Substitutions in a minibinder against a CpXC domain-containing protein

The target was a CpXC domain-containing protein from Dubosiella newyorkensis.

Target sequence: MKARMFEIECPSCHETFFLMRDTYYVKGMDPIAEERLLNGSYFMHRCRKCDTIFTIYHPLLFRSPKKFNLIMSKKKQIETLDENEKQFVVNDPKDFIRLFRILVYEADLNVVDRLEKYLSNHGERLVEFESFDQEQGLFWFYVDHRLMAVRTKE

Starting binder sequence: MKKNKKEAKKILEEAEKILEKPDDKMDNKDAKKFLKKFLKRIEKLAKKAKDDEDDDIILWALFKLKKLLKRFDFKFVEINI

Predicted starting complex, target first:
């Protein structure tokens, strides 16, 4: 168990407070935390003073045995200790959530990248990958906050 | 299981039962109407929030409701890549 205390400042009212957050998960250890990672709420926090919902950052390792390690870190270099599990390192909560979804739903990263670029229309639209349905071959995105189901090639 | 966690799960189970009916044709207006009812109940839990675990449960519930609505309010496209 890797629970640690982090000092956080609300970006709206500037109240500072301390949060106890786990920094290590293994798949299956905390189903609610895993769902929060998938639905995008994990790194969100509600300021108890002013009710502003904002994004927090803290280091995190999510391990899926025999599949991958997904690491949130500000360090430029992370040592790889287990060559049987592919390592992914990000430094931003948004990128962590995105890659977590890609890895868990087993979507093709290259296809998701291409669809994101297509849907963004040269940066004019906000695009967020939500999920991939393997049985139906459907990629789900939020595009300007509206859900979009995308099928590639017929 | 904390009292707020149990109530949030109950709210979500009720929403899931209503929004996931396979034989009931619900349009986007009806789905949004039901979402507003469940969101009001979640907002009541937010007023009872006393620690960070309560806040996490509230955010979990809000985002889970967002996922439930994708079946009723989305655009479909096919893209050749």
């Amino acid at each position: 168990m890797k629970a640690r205390m982090f000092e956080i400042e609300c970006p709206s009212c500037h109240e500072t407070f301390f949060l106890m957050r786990d920094t290590y998960y293994v798949k299956g250890m905390d189903p609610i935390a895993e769902e929060r990672l998938l639905n995008g709420s994990y790194f969100m926090h509600r300021c108890r003073k002013c009710d502003t919902i904002f994004t927090i950052y803290h280091p995190l390792l999510f391990r899926s045995p025999k599949k991958f390690n997904l690491i949130m870190s500000k360090k430029k270099q992370i040592e790889t200790l287990d060559e049987n599990e592919k390592q992914f390192v990000v430094n931003d909560p948004k990128d962590f959530i995105r890659l977590f979804r890609i890895l868990v739903y087993e979507a093709d990263l290259n296809v998701v990248d291409r669809l994101e670029k297509y849907l963004s229309n040269h940066g004019e639209r906000l695009v967020e990958f939500e999920s991939f349905d393997q049985e139906q071959g459907l990629f789900w995105f939020y595009v300007d906050h509206r859900l979009m189901a995308v099928r590639t090639k017929e | 299981m904390k009292k707020n966690k149990k109530e949030a799960k109950k709210i979500l189970e009720e929403a899931e039962k209503i929004l996931e009916k396979p034989d009931d044709k619900m349009d986007n207006k009806d789905a949004k109407k039901f979402l507003k009812k469940f969101l009001k109940r979640i907002e009541k839990l937010a007023k009872k929030a006393k620690d960070d675990e309560d806040d996490d449960i509230i955010l979990w519930a809000l985002f889970k409701l967002k996922k439930l609505l994708k079946r009723f309010d989305f655009k479909f496209v096919e893209i050749n890549i």

All structures and outcomes below were predicted by computation, and none was tested at the bench.

1. F63Y/D73E was predicted to be deleterious relative to the starting design. F63, in the binder's third helix, had rested against target N39, G40, S41 and M44, while loop residue D73 only grazed target L147. Adding a hydroxyl and lengthening an acid are modest changes, yet the mutant could not be placed reliably, and the old contacts did not reveal why.

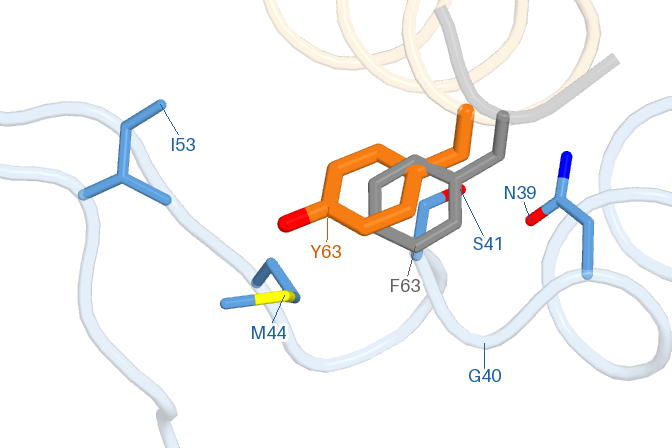
F63Y near target N39, G40, S41 and M44, with the old side chain in gray, the new one in orange and target residues in blue. These views use one predicted model apiece and draw its polar contacts as dashes; the description keeps to bonds found in a majority of the models.

2. I58D/W60V/E78W was predicted to be strongly deleterious, and left the binding mode uncertain. In helix 3, W60 had covered target I32, E35 and R36 and hydrogen-bonded to E35, a job valine is too small and nonpolar to do. I58 had no consistent target contact, although an acid there might disturb the binder's fold. E78, on the binder's strand, had only brushed target R151. The effects could not be separated.

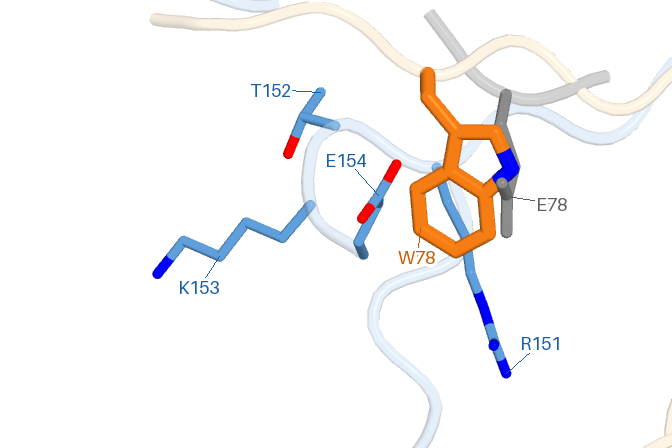
E78W beside target R151, T152 and K153.

3. For D56Y/F74E, the prediction was again strongly deleterious, with no dependable complex. D56 in helix 3 had formed a salt bridge with target R36, and F74, in the loop before the strand, had lain against target W140, L147 and A149. The mutant removed a complementary charge at one site and put a charge on a hydrophobic patch at the other. Either could have been costly.

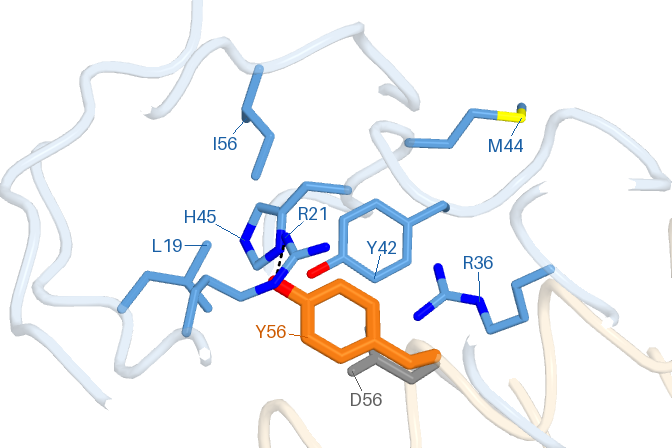
D56Y among target R21, R36, M44 and H45.

4. W60E alone was predicted to be deleterious, and its position on the target was unresolved. Glutamate lacks the broad ring that had covered target I32, E35 and R36, and it replaces a hydrogen-bond donor to E35 with a like charge. Lost packing and repulsion were both plausible causes.

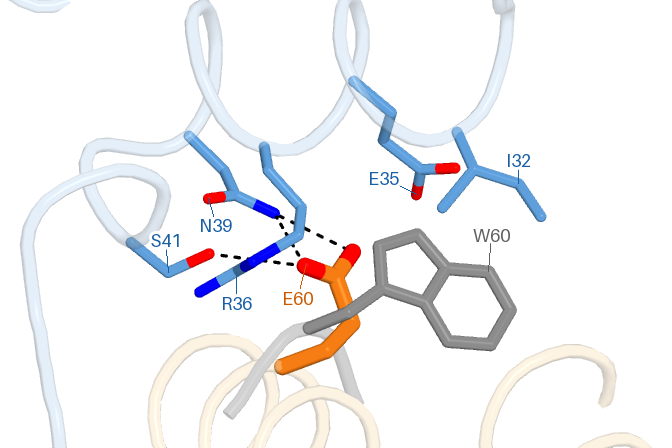
W60E facing target I32, E35 and R36.

5. K50I/I81E came out as strongly deleterious in the prediction, which gave no trustworthy placement. Loop residue K50 had made only glancing contact with target R48, whereas the binder's C-terminal I81 had sat against target V111 and T152. Swapping that hydrophobic contact for a charge seemed the likelier problem, though it was not tested alone.

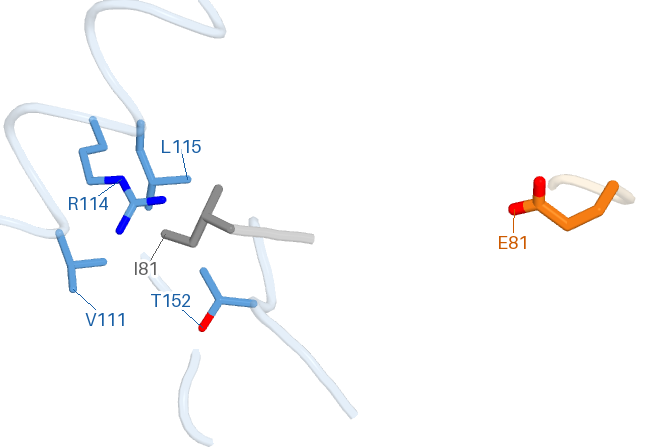
I81E near target V111 and T152, with the mutant laid onto the earlier design's pose.

6. K50L/K70L was predicted to be deleterious, also without a well-defined complex. K70 in helix 3 had paired with target E130 and leaned on W140 and L147. Leucine cannot make that salt bridge, and its branched shape may have fitted poorly. However, this mutant also put a hydrophobic residue at binder position 50, as the previous one had, so the loop could have been responsible.

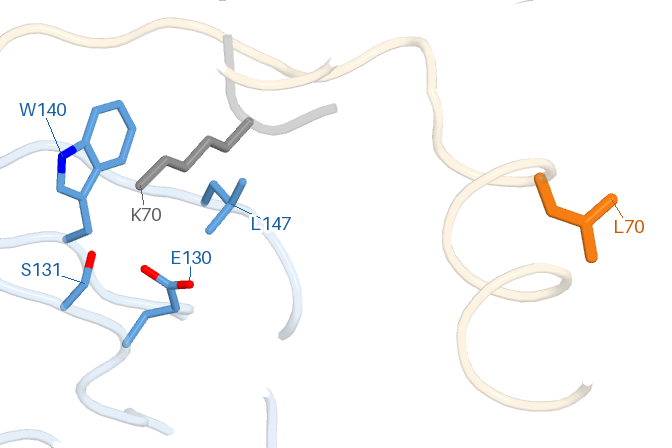
K70L near target E130, W140 and L147, with the mutant laid onto the earlier design's pose.

7. F63Y/K70A was predicted to be beneficial and became the running best. Y63 kept the contacts with target N39, S41 and M44, though not G40. A70 touched only target L147, giving up W140 and the salt bridge to E130. That bridge was evidently dispensable, and tyrosine at 63 was acceptable in this combination. Alanine favors helices, which may have helped, but the contacts did not explain the gain.

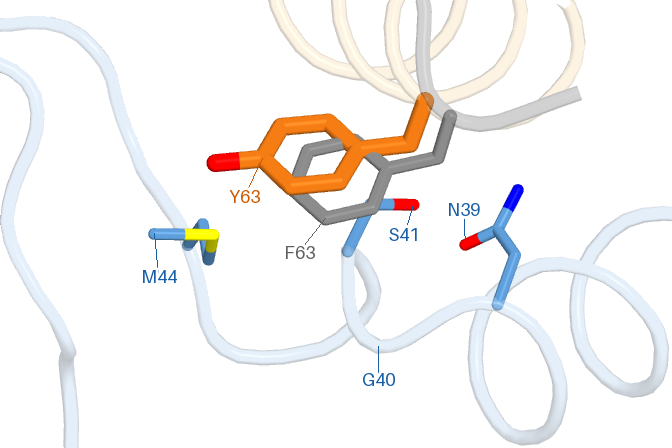
F63Y against target N39, G40, S41 and M44.

8. W60Y/Y63F/F74A was predicted to be neutral and was not kept. Y60 stayed against target E35 and R36 and gained a hydrogen bond involving the backbone with N39, but lost I32 and the hydrogen bond to E35. F63 recovered target G40, and A74 still reached W140 and L147 but not A149. Elsewhere, binder K64 lost its salt bridge to target E35, while K50 gained a backbone hydrogen bond with target R48. Gains and losses may have cancelled.

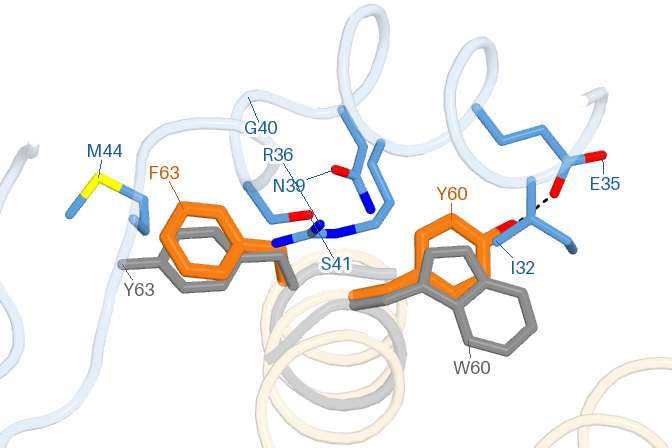
W60Y and Y63F along target I32, E35, R36, N39, S41 and M44.

9. The predicted effect of Y63T/K75Y was deleterious. Threonine, much shorter than tyrosine, held no lasting contact with target N39, S41 or M44. On the strand, Y75 removed a positive charge from beside target R146 and kept its contact with M148, but of the backbone pairing with L147 and A149 only A149 remained. The binder shifted, and its D55 lost the salt bridge to target R46. Losing the ring at 63 and fraying the strand could both have contributed.

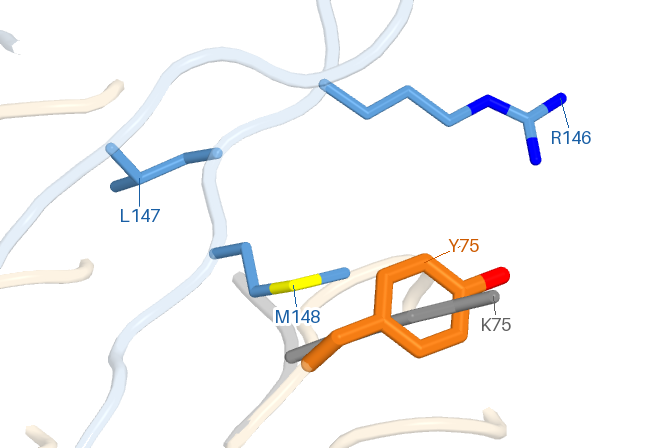
K75Y beside target R146, L147 and M148.

10. W60Y/F74A was predicted to be deleterious. Y60 hydrogen-bonded to target E35 and N39 but no longer reached I32, A74 lost target A149, and binder Y63 slipped off target N39. This mutant differed from the neutral mutant 8 only in having tyrosine at 63. Phenylalanine therefore did better there in this background, so the preferred ring appeared to depend on the other substitutions.

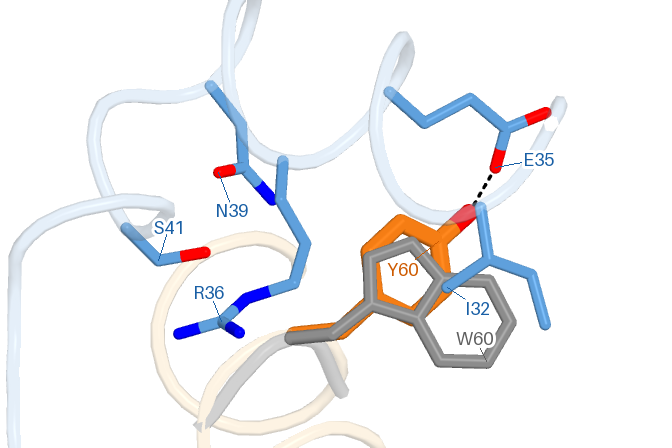
W60Y next to target I32, E35, R36 and N39.

11. With D52Q/W60H, the prediction was strongly deleterious and offered no reliable binding mode. D52, in the loop before helix 3, had touched target L19 and paired with R48, and uncharged glutamine cannot form that salt bridge. Histidine can donate a hydrogen bond but offers much less surface than W60 had presented to target I32, E35 and R36. Either loss might have mattered.

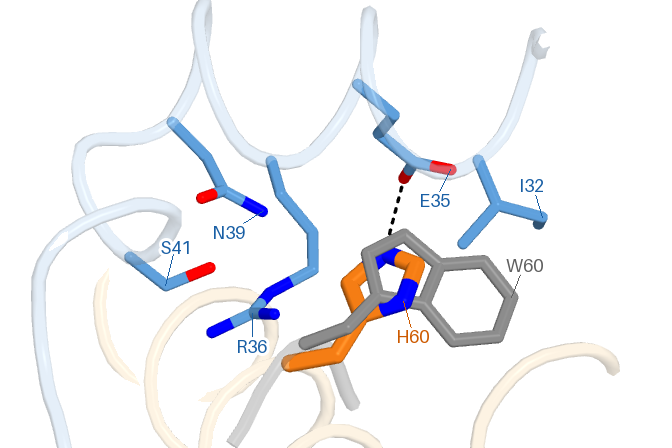
W60H opposite target I32, E35 and R36.

12. W60Y/E78M/I79Y was predicted to be deleterious. Y60 again missed target I32, and M78 kept target R151 but lost K153. On the strand, I79 had nestled among target L115, Y118, L119 and V150. Y79 preserved the backbone hydrogen bonds to R151 and K153 but contacted only L115 and Y118 of that group. This suggested that a branched aliphatic side chain filled the site better, although three substitutions shared the outcome.

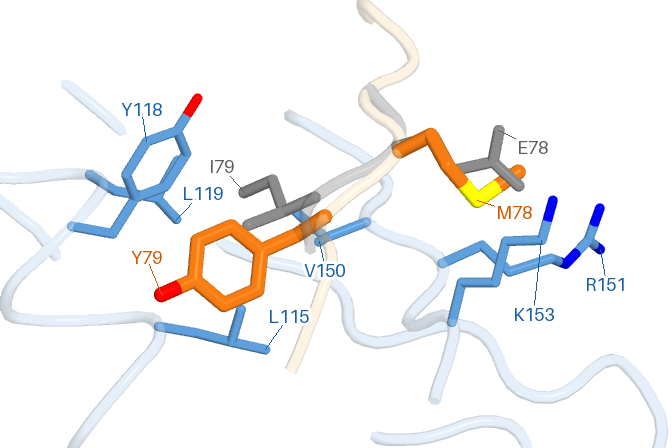
I79Y and E78M near target L115, Y118, L119, V150, R151 and K153.

13. D52V/D55W was predicted to be strongly deleterious, with no credible placement on the target. Binder D52 had formed a salt bridge with target R48, and D55, early in helix 3, another with R46. Both acids gave way to hydrophobic residues, one of them bulky, which probably left this positively charged patch poorly matched.

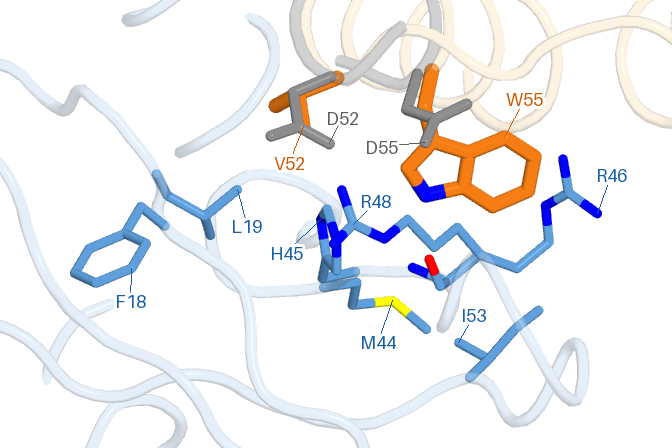
D52V and D55W near target L19, H45, R46 and R48.

14. K9R/F74Y gave a neutral prediction and was not carried forward. R9, in helix 1, skimmed target I32 just as lysine had. Y74 reproduced the contacts of F74 with target W140, L147 and A149, so this patch apparently had room for a hydroxyl but gained little from it.

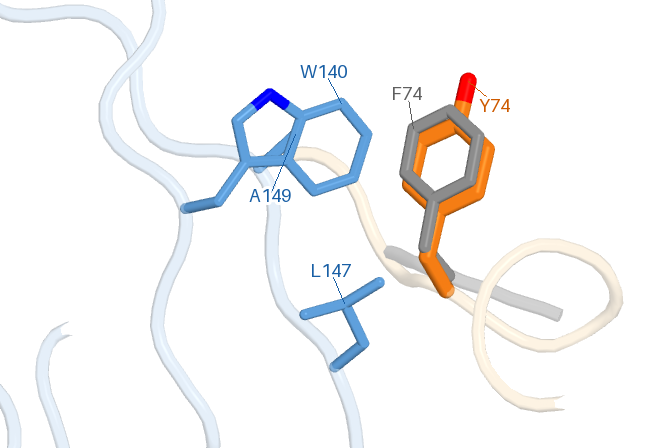
F74Y against target W140, L147 and A149.

15. A49T/E78M was predicted to be neutral, leaving the running best unchanged. In the loop after helix 2, T49 made a backbone hydrogen bond with target R46, which alanine had scarcely reached. M78 lay along target R151 and K153 as glutamate had, suggesting that a long side chain could serve there without a charge.

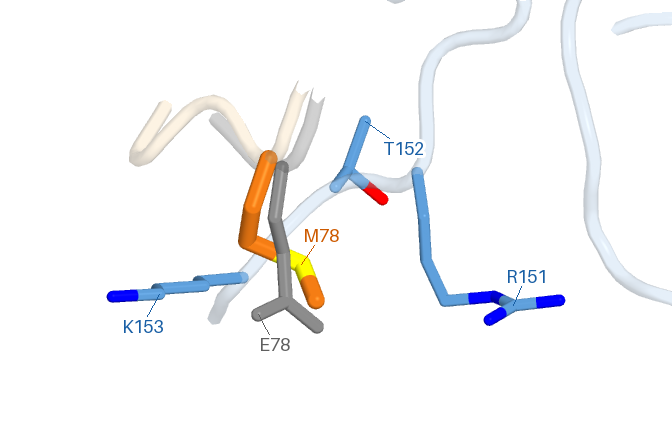
E78M alongside target R151, T152 and K153.

16. K5T/L39I/A49T was predicted to be beneficial, and all three substitutions entered the running best. Binder positions 5 and 39, in helices 1 and 2, had no persistent target contact before or after, and T49 only grazed target R46. Binder D55 gained a hydrogen bond to the backbone of R46, while L59 lost target I53. Since A49T had also been in a neutral mutant, subtle changes within the binder may have been involved, but the contacts gave no clear explanation.

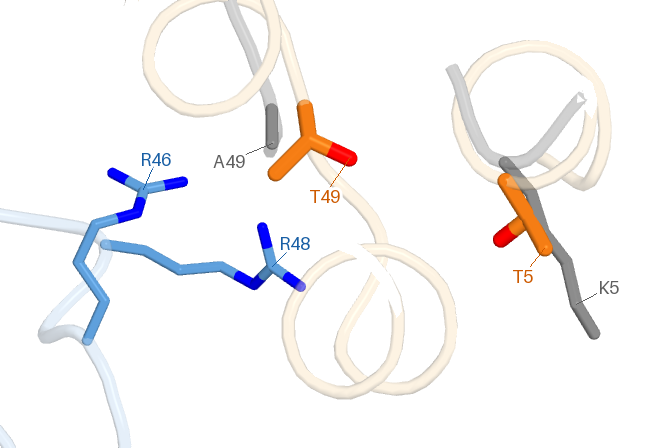
A49T and K5T, shown with target R46 and R48.

17. A46L/K67R was predicted to be beneficial as well, and was kept. In helix 2, L46 retained the backbone hydrogen bond with target R46 and added packing against it. In helix 3, R67 preserved the lysine's salt bridge to target E130, and also touched N39 and hydrogen-bonded to Y105, at the price of approaching the like-charged R101. Leucine's extra surface and arginine's broader hydrogen-bonding group could each have helped.

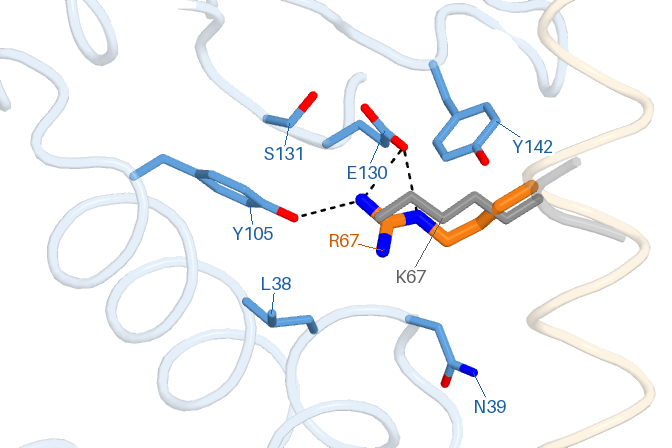
K67R among target N39, Y105 and E130.

18. On its own, L12A was predicted to be beneficial, and it joined the running best. Neither residue at this helix 1 position made sustained contact with the target. Elsewhere, binder T49 gained hydrogen bonds to target R46 and R48, I57 gained contact with target I32, and D52 lost target H45. The effect was presumably indirect, perhaps because a smaller side chain let the binder's helices settle differently.

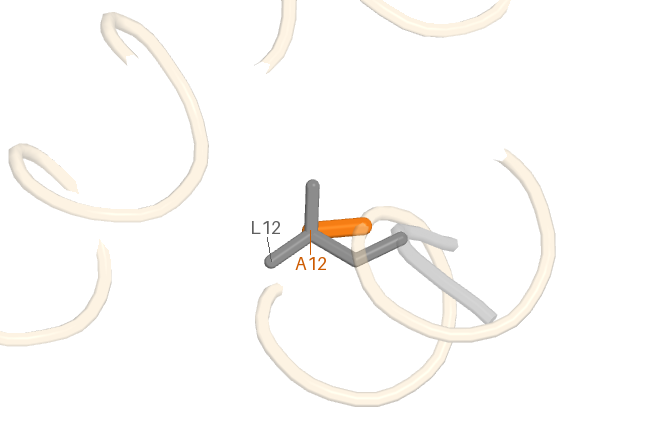
L12A, with no target residue close enough to be drawn.

19. M26E/L59I was predicted to be deleterious and was dropped. Loop position 26 stayed off the target with either residue. In helix 3, L59 had rested on target M44, whereas I59 touched H45 instead. Binder T49 also lost its hydrogen bond to target R48, and I57 its contact with target I32. Branching nearer the backbone may have altered how the helix sat, although M26E could have acted through the fold.

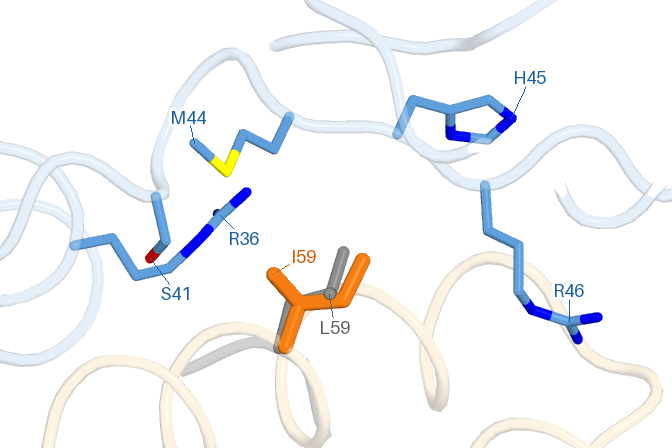
L59I near target M44, H45 and R46.

The best design overall was mutant 18, which carried K5T/L12A/L39I/A46L/A49T/F63Y/K67R/K70A. It was predicted to be a large improvement on the start, with a confidently modelled interface.

Final binder sequence: MKKNTKEAKKIAEEAEKILEKPDDKMDNKDAKKFLKKFIKRIEKLLKKTKDDEDDDIILWALYKLKRLLARFDFKFVEINI

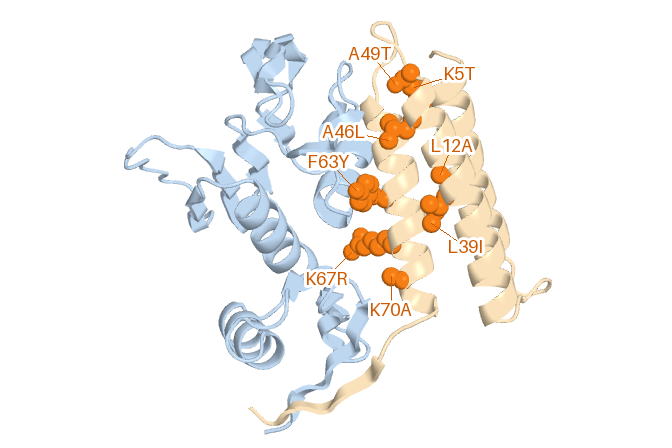
The final complex, with the target in pale blue, the binder in pale orange and side chains that differ from the start as orange spheres.

The predictions favored a binder that laid a helix across one part of this target and paired a strand with another. Along the helix, they favored W60 over target I32, E35 and R36, an aromatic ring at 63 against N39, S41 and M44, and L59 on M44. Acids at binder positions 51, 55 and 56 met the target's cluster of R21, R36, R46 and R48, with L46 and T49 adding contacts nearby. Binder K64 paired with target E35, and R67 and R71 with E130, while alanine sufficed at 70.

On the strand, the backbone of binder residues 75, 77, 79 and 81 paired with target L147, A149, R151 and K153. Phenylalanine or tyrosine suited position 74 against target W140 and L147. Binder F76 lay on target L138, V77 on M148 and V150, I79 among L115, Y118 and L119, and I81 on V111. A small residue was favored at 12, away from the interface.

The clearest substitution to avoid was an acid at 60. The predictions also went against mutants that removed the acids at 52, 55 or 56, put charges at 74 or 81, made 50 hydrophobic, shrank 63 to threonine or put tyrosine at 79, although each of those changes was only seen in combination with others.